Designing a nanobody against a CIP111-like protein

The target, a CIP111-like protein from Pentapetalae: MASRASVELHTLIYFRNQPIDTEARIVKIRSNGFIVFVPKYGIEGPVYLTTRAEKGSGEWRVDEQQQKIIKMDNNSLSYSVLQAVRIHMEVVERQPNRPKLQLTLIT

The starting nanobody, numbered sequentially along its chain: QVQLVESGGGLVQAGGSLRLSCAASGFTVSSRNMYWYRQAPGKEREWVAAIYALDGSTEYADSVKGRFTISRDNAKNTVYLQMNSLKPEDTAVYYCYVFIGGPYWGQGTQVTVSA

Predicted structure:
Amino acid sequence: MASRASVELHTLIYFRNQPIDTEARIVKIRSNGFIVFVPKYGIEGPVYLTTRAEKGSGEWRVDEQQQKIIKMDNNSLSYSVLQAVRIHMEVVERQPNRPKLQLTLIT
Amino acid sequence: QVQLVESGGGLVQAGGSLRLSCAASGFTVSSRNMYWYRQAPGKEREWVAAIYALDGSTEYADSVKGRFTISRDNAKNTVYLQMNSLKPEDTAVYYCYVFIGGPYWGQGTQVTVSA
């Protein structure tokens, strides 16, 4: 009887009112950021490097052979698959009664 | 229906080995990142190992590096954890885990390492 909705609600209740900074691993590169795995909590989720207004601007380039995303105006800044990063986890509710877990890169 | 069933746990002396299995159904193990966790009595559940769908690469917690190996057999839709050089502190319930829109845990298999 425990559905996916019930399990997700439990996770959202856990993180509501307690934003947390934690370690994560990059597991997949995307054109607008990457997917991370958060070992401590067993969570996979997206982290965005660009805003929706910046999507498609060419600010970041994906190098599929090296499995990294590279900032076009600063070649010394890149993020790679399996790289450890720190992330901020918090529940946000941009629409009423639709809370979501948001993962944000800590630079 | 996503389901994970662990097996292969048992009692073993320190320095020994065990191989855990995680039989998966409802999805293809090669299409998802797969993880092992463990929980010792009175402690929080902790991550142990990962095998990544993208390229089959693996990663381990520092406490098990060089001793444990995660692998998969796609034909059997099964993930394994080979545990060598076992120590009493490896005593725990071991869980297979996948995240598909939400968390899915197996029932766990007990590993007990005696001194």
């Amino acid at each position: 009887m425990a559905s996916r909705a019930s399990v997700e609600l439990h996770t959202l209740i856990y993180f509501r009112n307690q934003p947390i900074d934690t370690e994560a691993r990059i597991v997949k590169i995307r054109s607008n950021g990457f997917i991370v795995f958060v070992p401590k909590y067993g969570i996979e989720g997206p982290v965005y490097l660009t805003t929706r207004a910046e999507k498609g601007s060419g600010e970041w380039r994906v190098d599929e052979q090296q499995q990294k995303i590279i900032k076009m105006d600063n070649n010394s800044l890149s993020y790679s698959v399996l790289q450890a990063v720190r992330i901020h986890m918090e529940v946000v509710e941009r629409q009423p009664n639709r809370p979501k877990l948001q993962l944000t890169l800590i630079t | 229906q996503v389901q994970l069933v662990e097996s292969g746990g048992g009692l073993v002396q320190a320095g020994g080995s065990l191989r855990l299995s995680c039989a998966a159904s409802g999805f293809t193990v090669s299409s998802r990142n797969m993880y092992w966790y463990r929980q010792a009595p009175g402690k929080e559940r902790e991550w142990v190992a990962a095998i990544y769908a993208l390229d089959g690469s693996t990663e381990y917690a520092d406490s098990v590096k060089g001793r444990f190996t995660i692998s998969r057999d796609n034909a059997k839709n099964t993930v394994y954890l080979q545990m060598n050089s076992l120590k009493p502190e490896d005593t725990a319930v071991y869980y297979c885990y996948v995240f598909i829109g939400g968390p899915y845990w197996g029932q766990g298999t007990q590993v007990t390492v005696s001194a």

Every structure and effect described here is computed rather than measured, and comes from comparing predicted interfaces.

1. We begin with E59G and G101S. The nanobody's E59, in CDR2, forms a salt bridge with target R25, while G101, in CDR3, grazes target E8. The pair is predicted to diminish binding, and the candidate cannot be placed reliably. Glycine leaves no side chain to lie against R25, which may matter, though the serine could also be responsible.

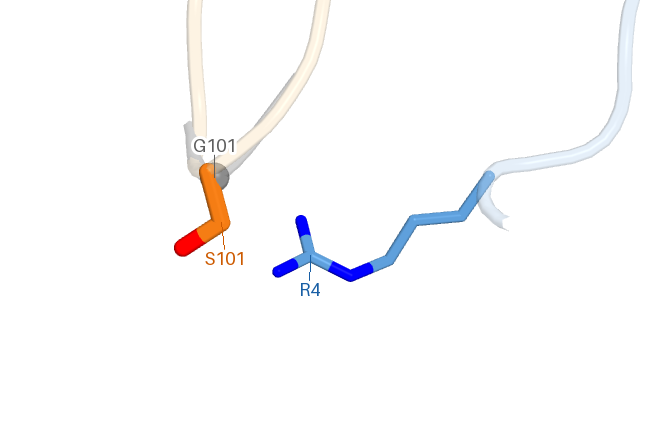
G101S near target R4, with the old side chain in gray, the new one in orange and the target in blue. Dashes in these pictures mark polar contacts in a single prediction; the description keeps to bonds found in a majority of the models.

2. Next is I100G, at a CDR3 isoleucine that only brushes target R4. We expect reduced affinity, with no dependable docking. So faint a contact hardly explains this; perhaps another glycine, just ahead of G101 and G102, makes the nanobody's loop too flexible.

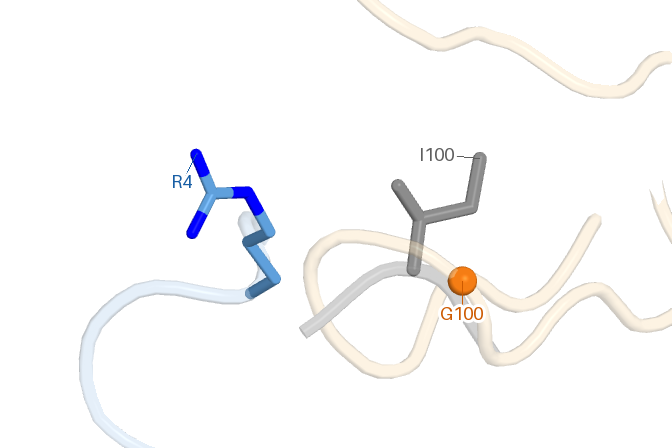
I100G beside target R4.

3. Y52R and S57K both fall in CDR2, where Y52 rests against target V27 and L82, and S57 just reaches L82. Together they are predicted to diminish binding, leaving the arrangement uncertain. Two positive charges probably suit this hydrophobic patch poorly, especially with the target's R25 nearby.

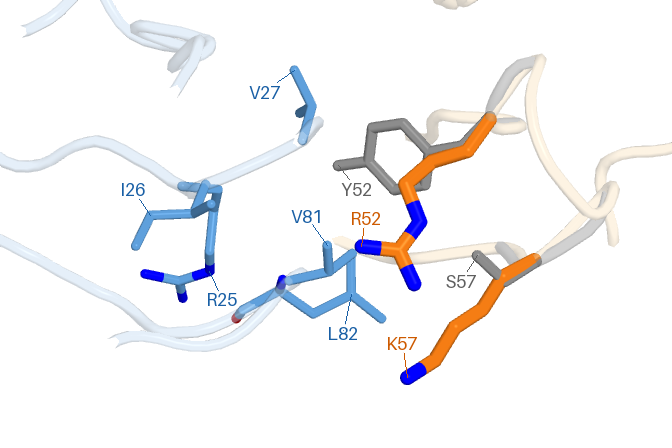
Y52R and S57K, overlaid on the earlier pose, with target R25, V27, V81 and L82.

4. Now take Y35L and Y97L. In CDR1, Y35 leans on target F37 and hydrogen bonds to target E44; in CDR3, Y97 covers target G42 and bonds to its backbone. Affinity is expected to drop, and no convincing complex emerges. A leucine side chain cannot hydrogen bond, but we cannot tell which replacement matters more.

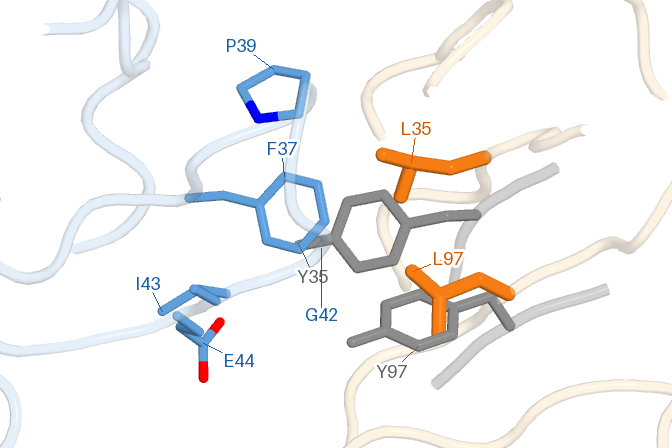
Y35L and Y97L with target F37, P39, G42, I43 and E44.

5. N33D changes a CDR1 asparagine that hydrogen bonds to target E44. This swap is predicted to diminish binding, and the nanobody finds no clear placement. Aspartate has nearly the same shape, so the likely cause is chemical: a hydrogen bond donor becomes a negative charge facing another negative charge.

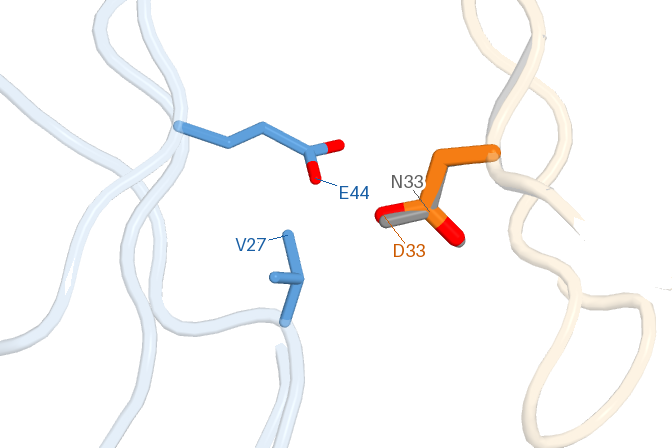
N33D, overlaid on the earlier pose, with target V27 and E44.

6. With P103Q, we replace a CDR3 proline that sits against target V7. The swap is predicted to boost binding greatly, and this candidate becomes the running best. Glutamine keeps the V7 contact and adds hydrogen bonds to the backbone of target Y41 and G42. Proline has no donor to offer, so these bonds plausibly explain the gain.

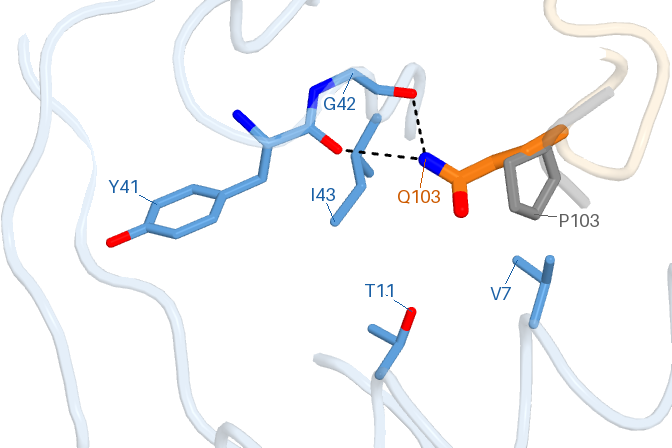
P103Q among target V7, T11, Y41, G42 and I43.

7. On that background come Y35N and F99L. The nanobody's Y35 meets target F37 and E44, and its F99, in CDR3, lies across target I43 and E44. Expected affinity falls sharply, and the docking becomes unreliable. Two neighboring aromatic rings disappear at once, which may leave too little surface around E44.

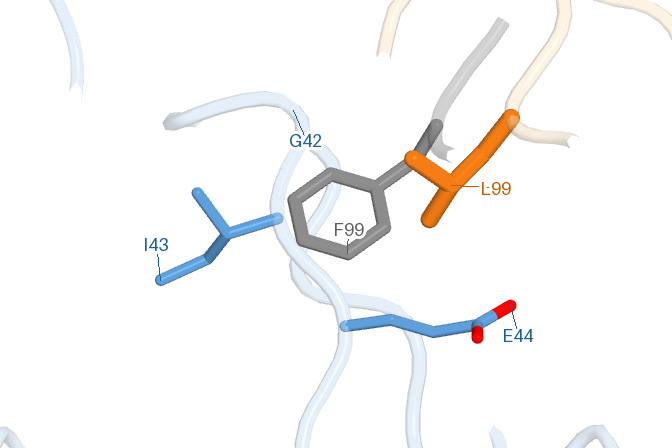
F99L with target G42, I43 and E44.

8. The next candidate carries F99R and Q103D. F99 covers target I43 and E44, while Q103 touches target V7 and bonds to the Y41 and G42 backbone. We predict greatly diminished binding, with no trustworthy pose. Aspartate cannot donate to backbone carbonyls, and arginine brings charge against I43; either could be costly.

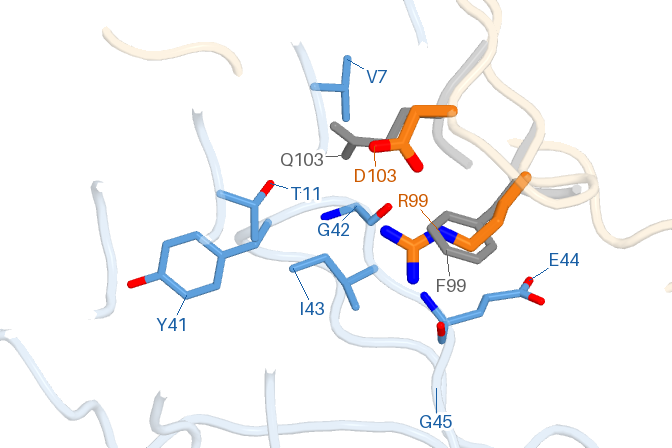
F99R and Q103D, overlaid on the earlier pose, with target V7, Y41, G42, I43 and E44.

9. Consider E59V and F99I, which replace the salt bridge partner of target R25 and the ring over target I43 and E44. Affinity is expected to stay about level, so the running best stands. V59 lies against R25, and I99 keeps both of the ring's partners. As the pose shifts, the nanobody's Y52 gains target V81 and its S57 settles on target L82, but Q103 loses its bond to target Y41. These changes seem to balance, making neither the salt bridge nor the ring indispensable.

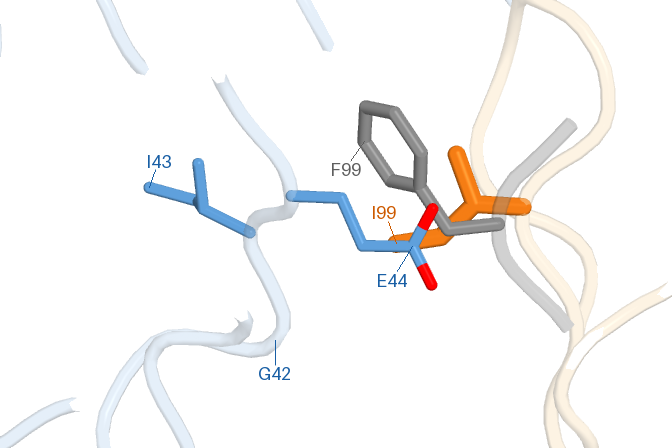
F99I with target G42, I43 and E44.

10. N33E comes paired with L54Q. N33 bonds to target E44, and L54, in CDR2, nestles against target Q67 and V81. A large reduction in affinity is expected, and the complex is poorly defined. As with aspartate, repulsion from E44 is plausible, and glutamine may also be too polar for V81.

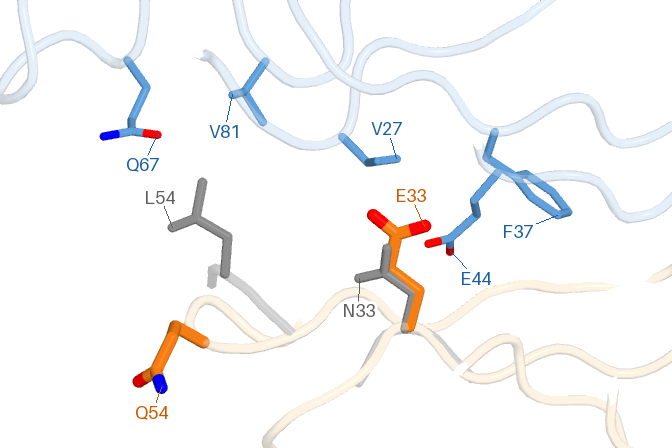
L54Q and N33E, overlaid on the earlier pose, with target V27, F37, E44, Q67 and V81.

11. Now we combine L54F, at the leucine touching target Q67 and V81, with F99A, at the ring over target I43 and E44. This is predicted to diminish binding severely, and no pose is convincing. Alanine probably leaves a gap over I43, although this candidate alone cannot separate the two swaps.

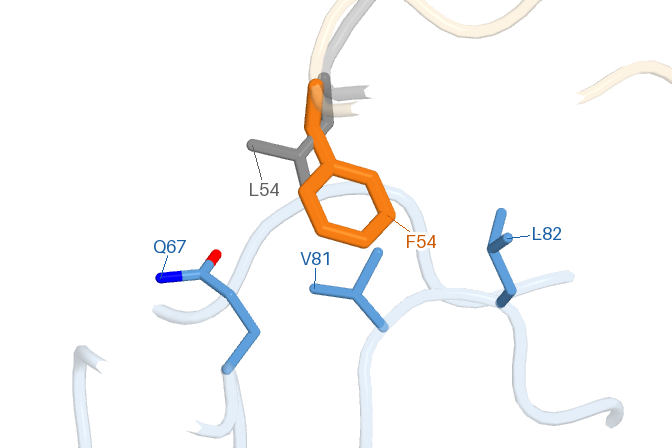
L54F with target Q67, V81 and L82.

12. L54F returns, this time with S57T. L54 contacts target Q67 and V81, and S57 skims target L82. The pair is expected to enhance affinity and becomes the running best. F54 keeps both partners, while T57 presses against L82, presumably through its extra methyl group. We cannot divide the credit, but F99A now looks the likelier problem in the previous candidate.

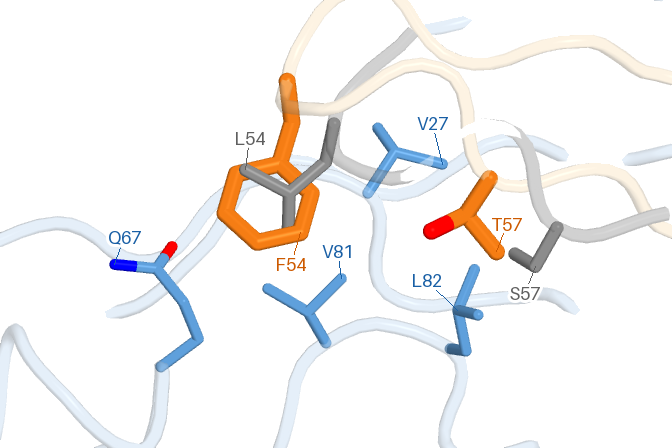
L54F and S57T with target V27, Q67, V81 and L82.

13. Next come Y35Q and G101P. Y35 still meets target F37 and E44, and G101 lightly touches target R4 and S6. Binding is predicted to diminish steeply, and the nanobody's position is unresolved. Proline may distort a CDR3 turn that relies on glycine, though the glutamine could contribute too.

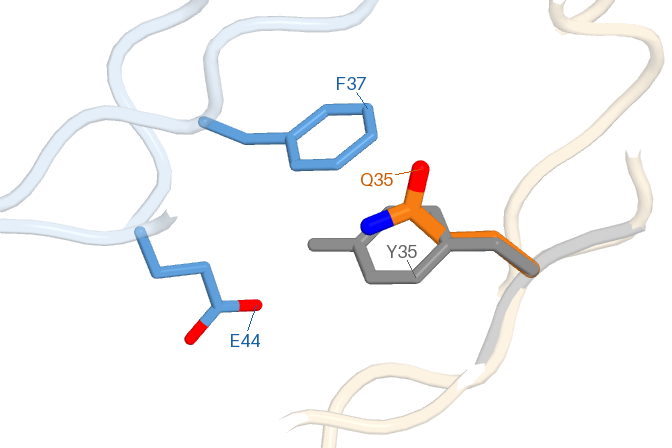
Y35Q, overlaid on the earlier pose, with target F37 and E44.

14. F99H and Q103H put histidines where the nanobody covers target I43 and E44 and bonds to the target's Y41 and G42 backbone. We expect much lower affinity, with no reliable complex. Histidine is more polar than phenylalanine and less adaptable than glutamine, so it may suit neither site.

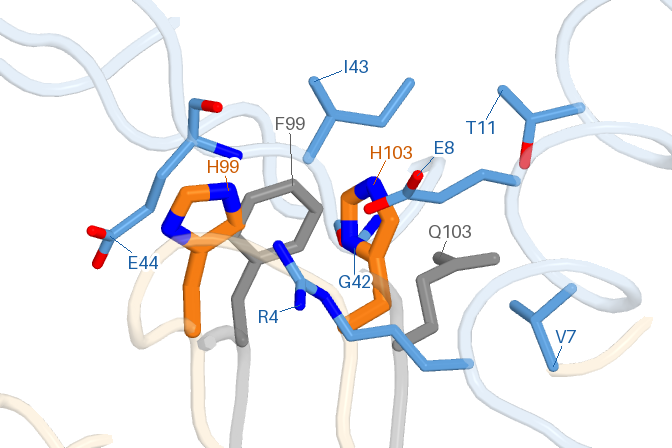
Q103H and F99H with target V7, E8, G42, I43 and E44.

15. In N33S and G102E, we change the asparagine bonded to target E44 and a CDR3 glycine that grazes target S6. The candidate is predicted to diminish binding greatly and has no settled pose. Serine may be too short to reach E44, or glutamate may crowd the loop.

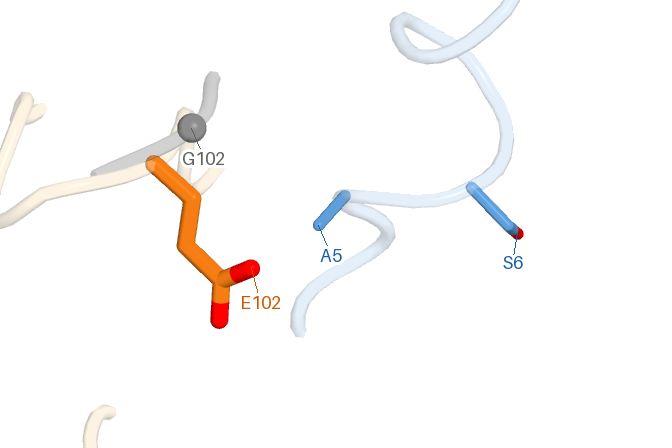
G102E beside target A5 and S6.

16. I100K revisits the isoleucine at the fringe of target R4. Predicted binding is essentially unchanged, and we keep the running best. Lysine makes no lasting contact with the target. That supports the idea that glycine here affected the loop itself.

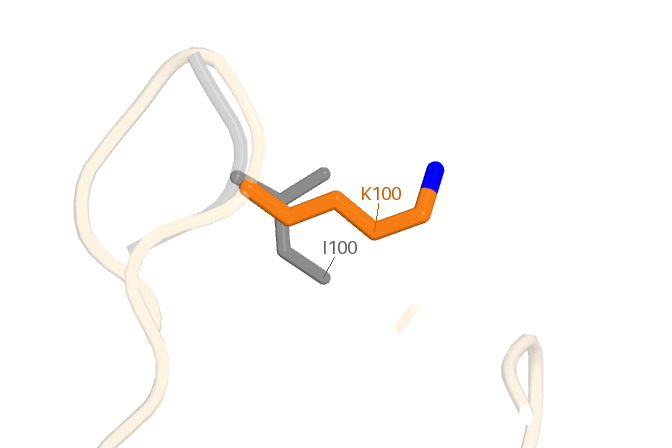
I100K, with no target residue close enough to draw.

17. We turn to Y35S and Y104Q. Y35 leans on target F37 and bonds to target E44, whereas Y104, in CDR3, has no consistent partner. These swaps are expected to enhance affinity, giving a new running best. S35 only brushes F37, and Q104 makes no stable contact. Elsewhere, the nanobody's N33 gains target V27 and its Y52 gains F37, while its Y37 loses F37. A small residue may let the neighbors settle differently, but the contacts do not clearly explain the gain, and neither swap is tested alone.

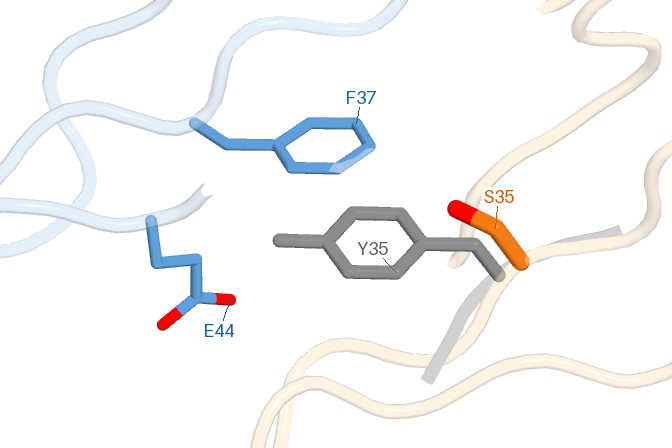
Y35S with target F37 and E44.

18. R32Y replaces a CDR1 arginine that makes no regular contact with the target. Expected affinity holds steady, and the swap is not carried forward. Tyrosine finds no partner either, so this position probably lies outside the interface.

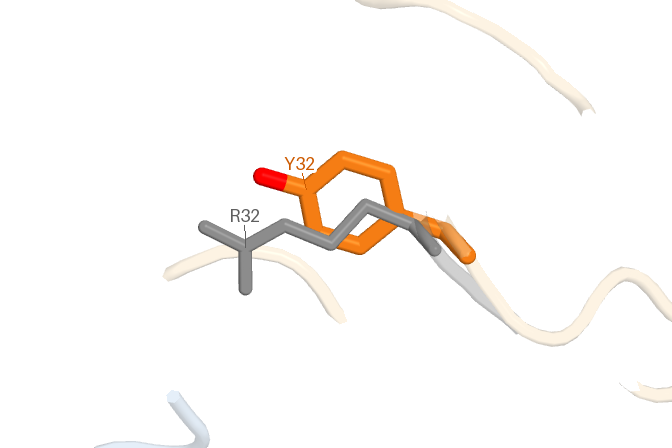
R32Y, with no target residue close enough to draw.

The best design overall is candidate 17, carrying Y35S, L54F, S57T, P103Q and Y104Q. It is predicted to bind far better than the start, with moderate confidence in its interface.

Its sequence: QVQLVESGGGLVQAGGSLRLSCAASGFTVSSRNMSWYRQAPGKEREWVAAIYAFDGTTEYADSVKGRFTISRDNAKNTVYLQMNSLKPEDTAVYYCYVFIGGQQWGQGTQVTVSA

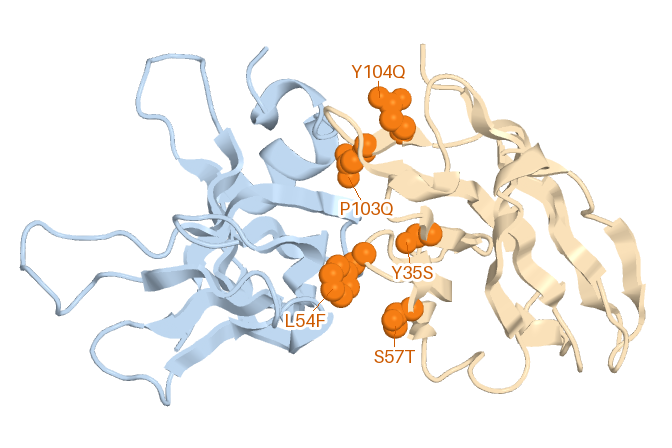
The final complex, with the target in pale blue, the nanobody in pale orange and the changed side chains as orange spheres.

So what do the predictions favor against this target? First, hydrogen bonds to its loop backbone. The nanobody's Q103 reaches target E8, Y41 and G42, its Y37 and Y97 bond around target P39 and G42, and its G101 backbone bonds to target S6. Glutamine at 103 is the clearest single gain.

Second, they favor nonpolar cover. The nanobody's W47 lies on target F37 and P39, while Y52, F54 and T57 cover the patch around target V27, V81 and L82. Nanobody position 99 suits a substantial hydrophobic residue over target I43: phenylalanine, or isoleucine alongside V59, though leucine fares poorly in its one pairing. Target E44 prefers a neutral donor, asparagine, at nanobody position 33, and target R25 accepts glutamate or valine at 59. Position 35 can shrink to serine, at least alongside Q104.

The predictions argue against acid at nanobody position 33 and glycine at 100. More tentatively, since these swaps come in pairs, avoid positive charges on the hydrophobic patch, tiny or polar residues at 99, and replacing Q103 or the glycines at 101 and 102.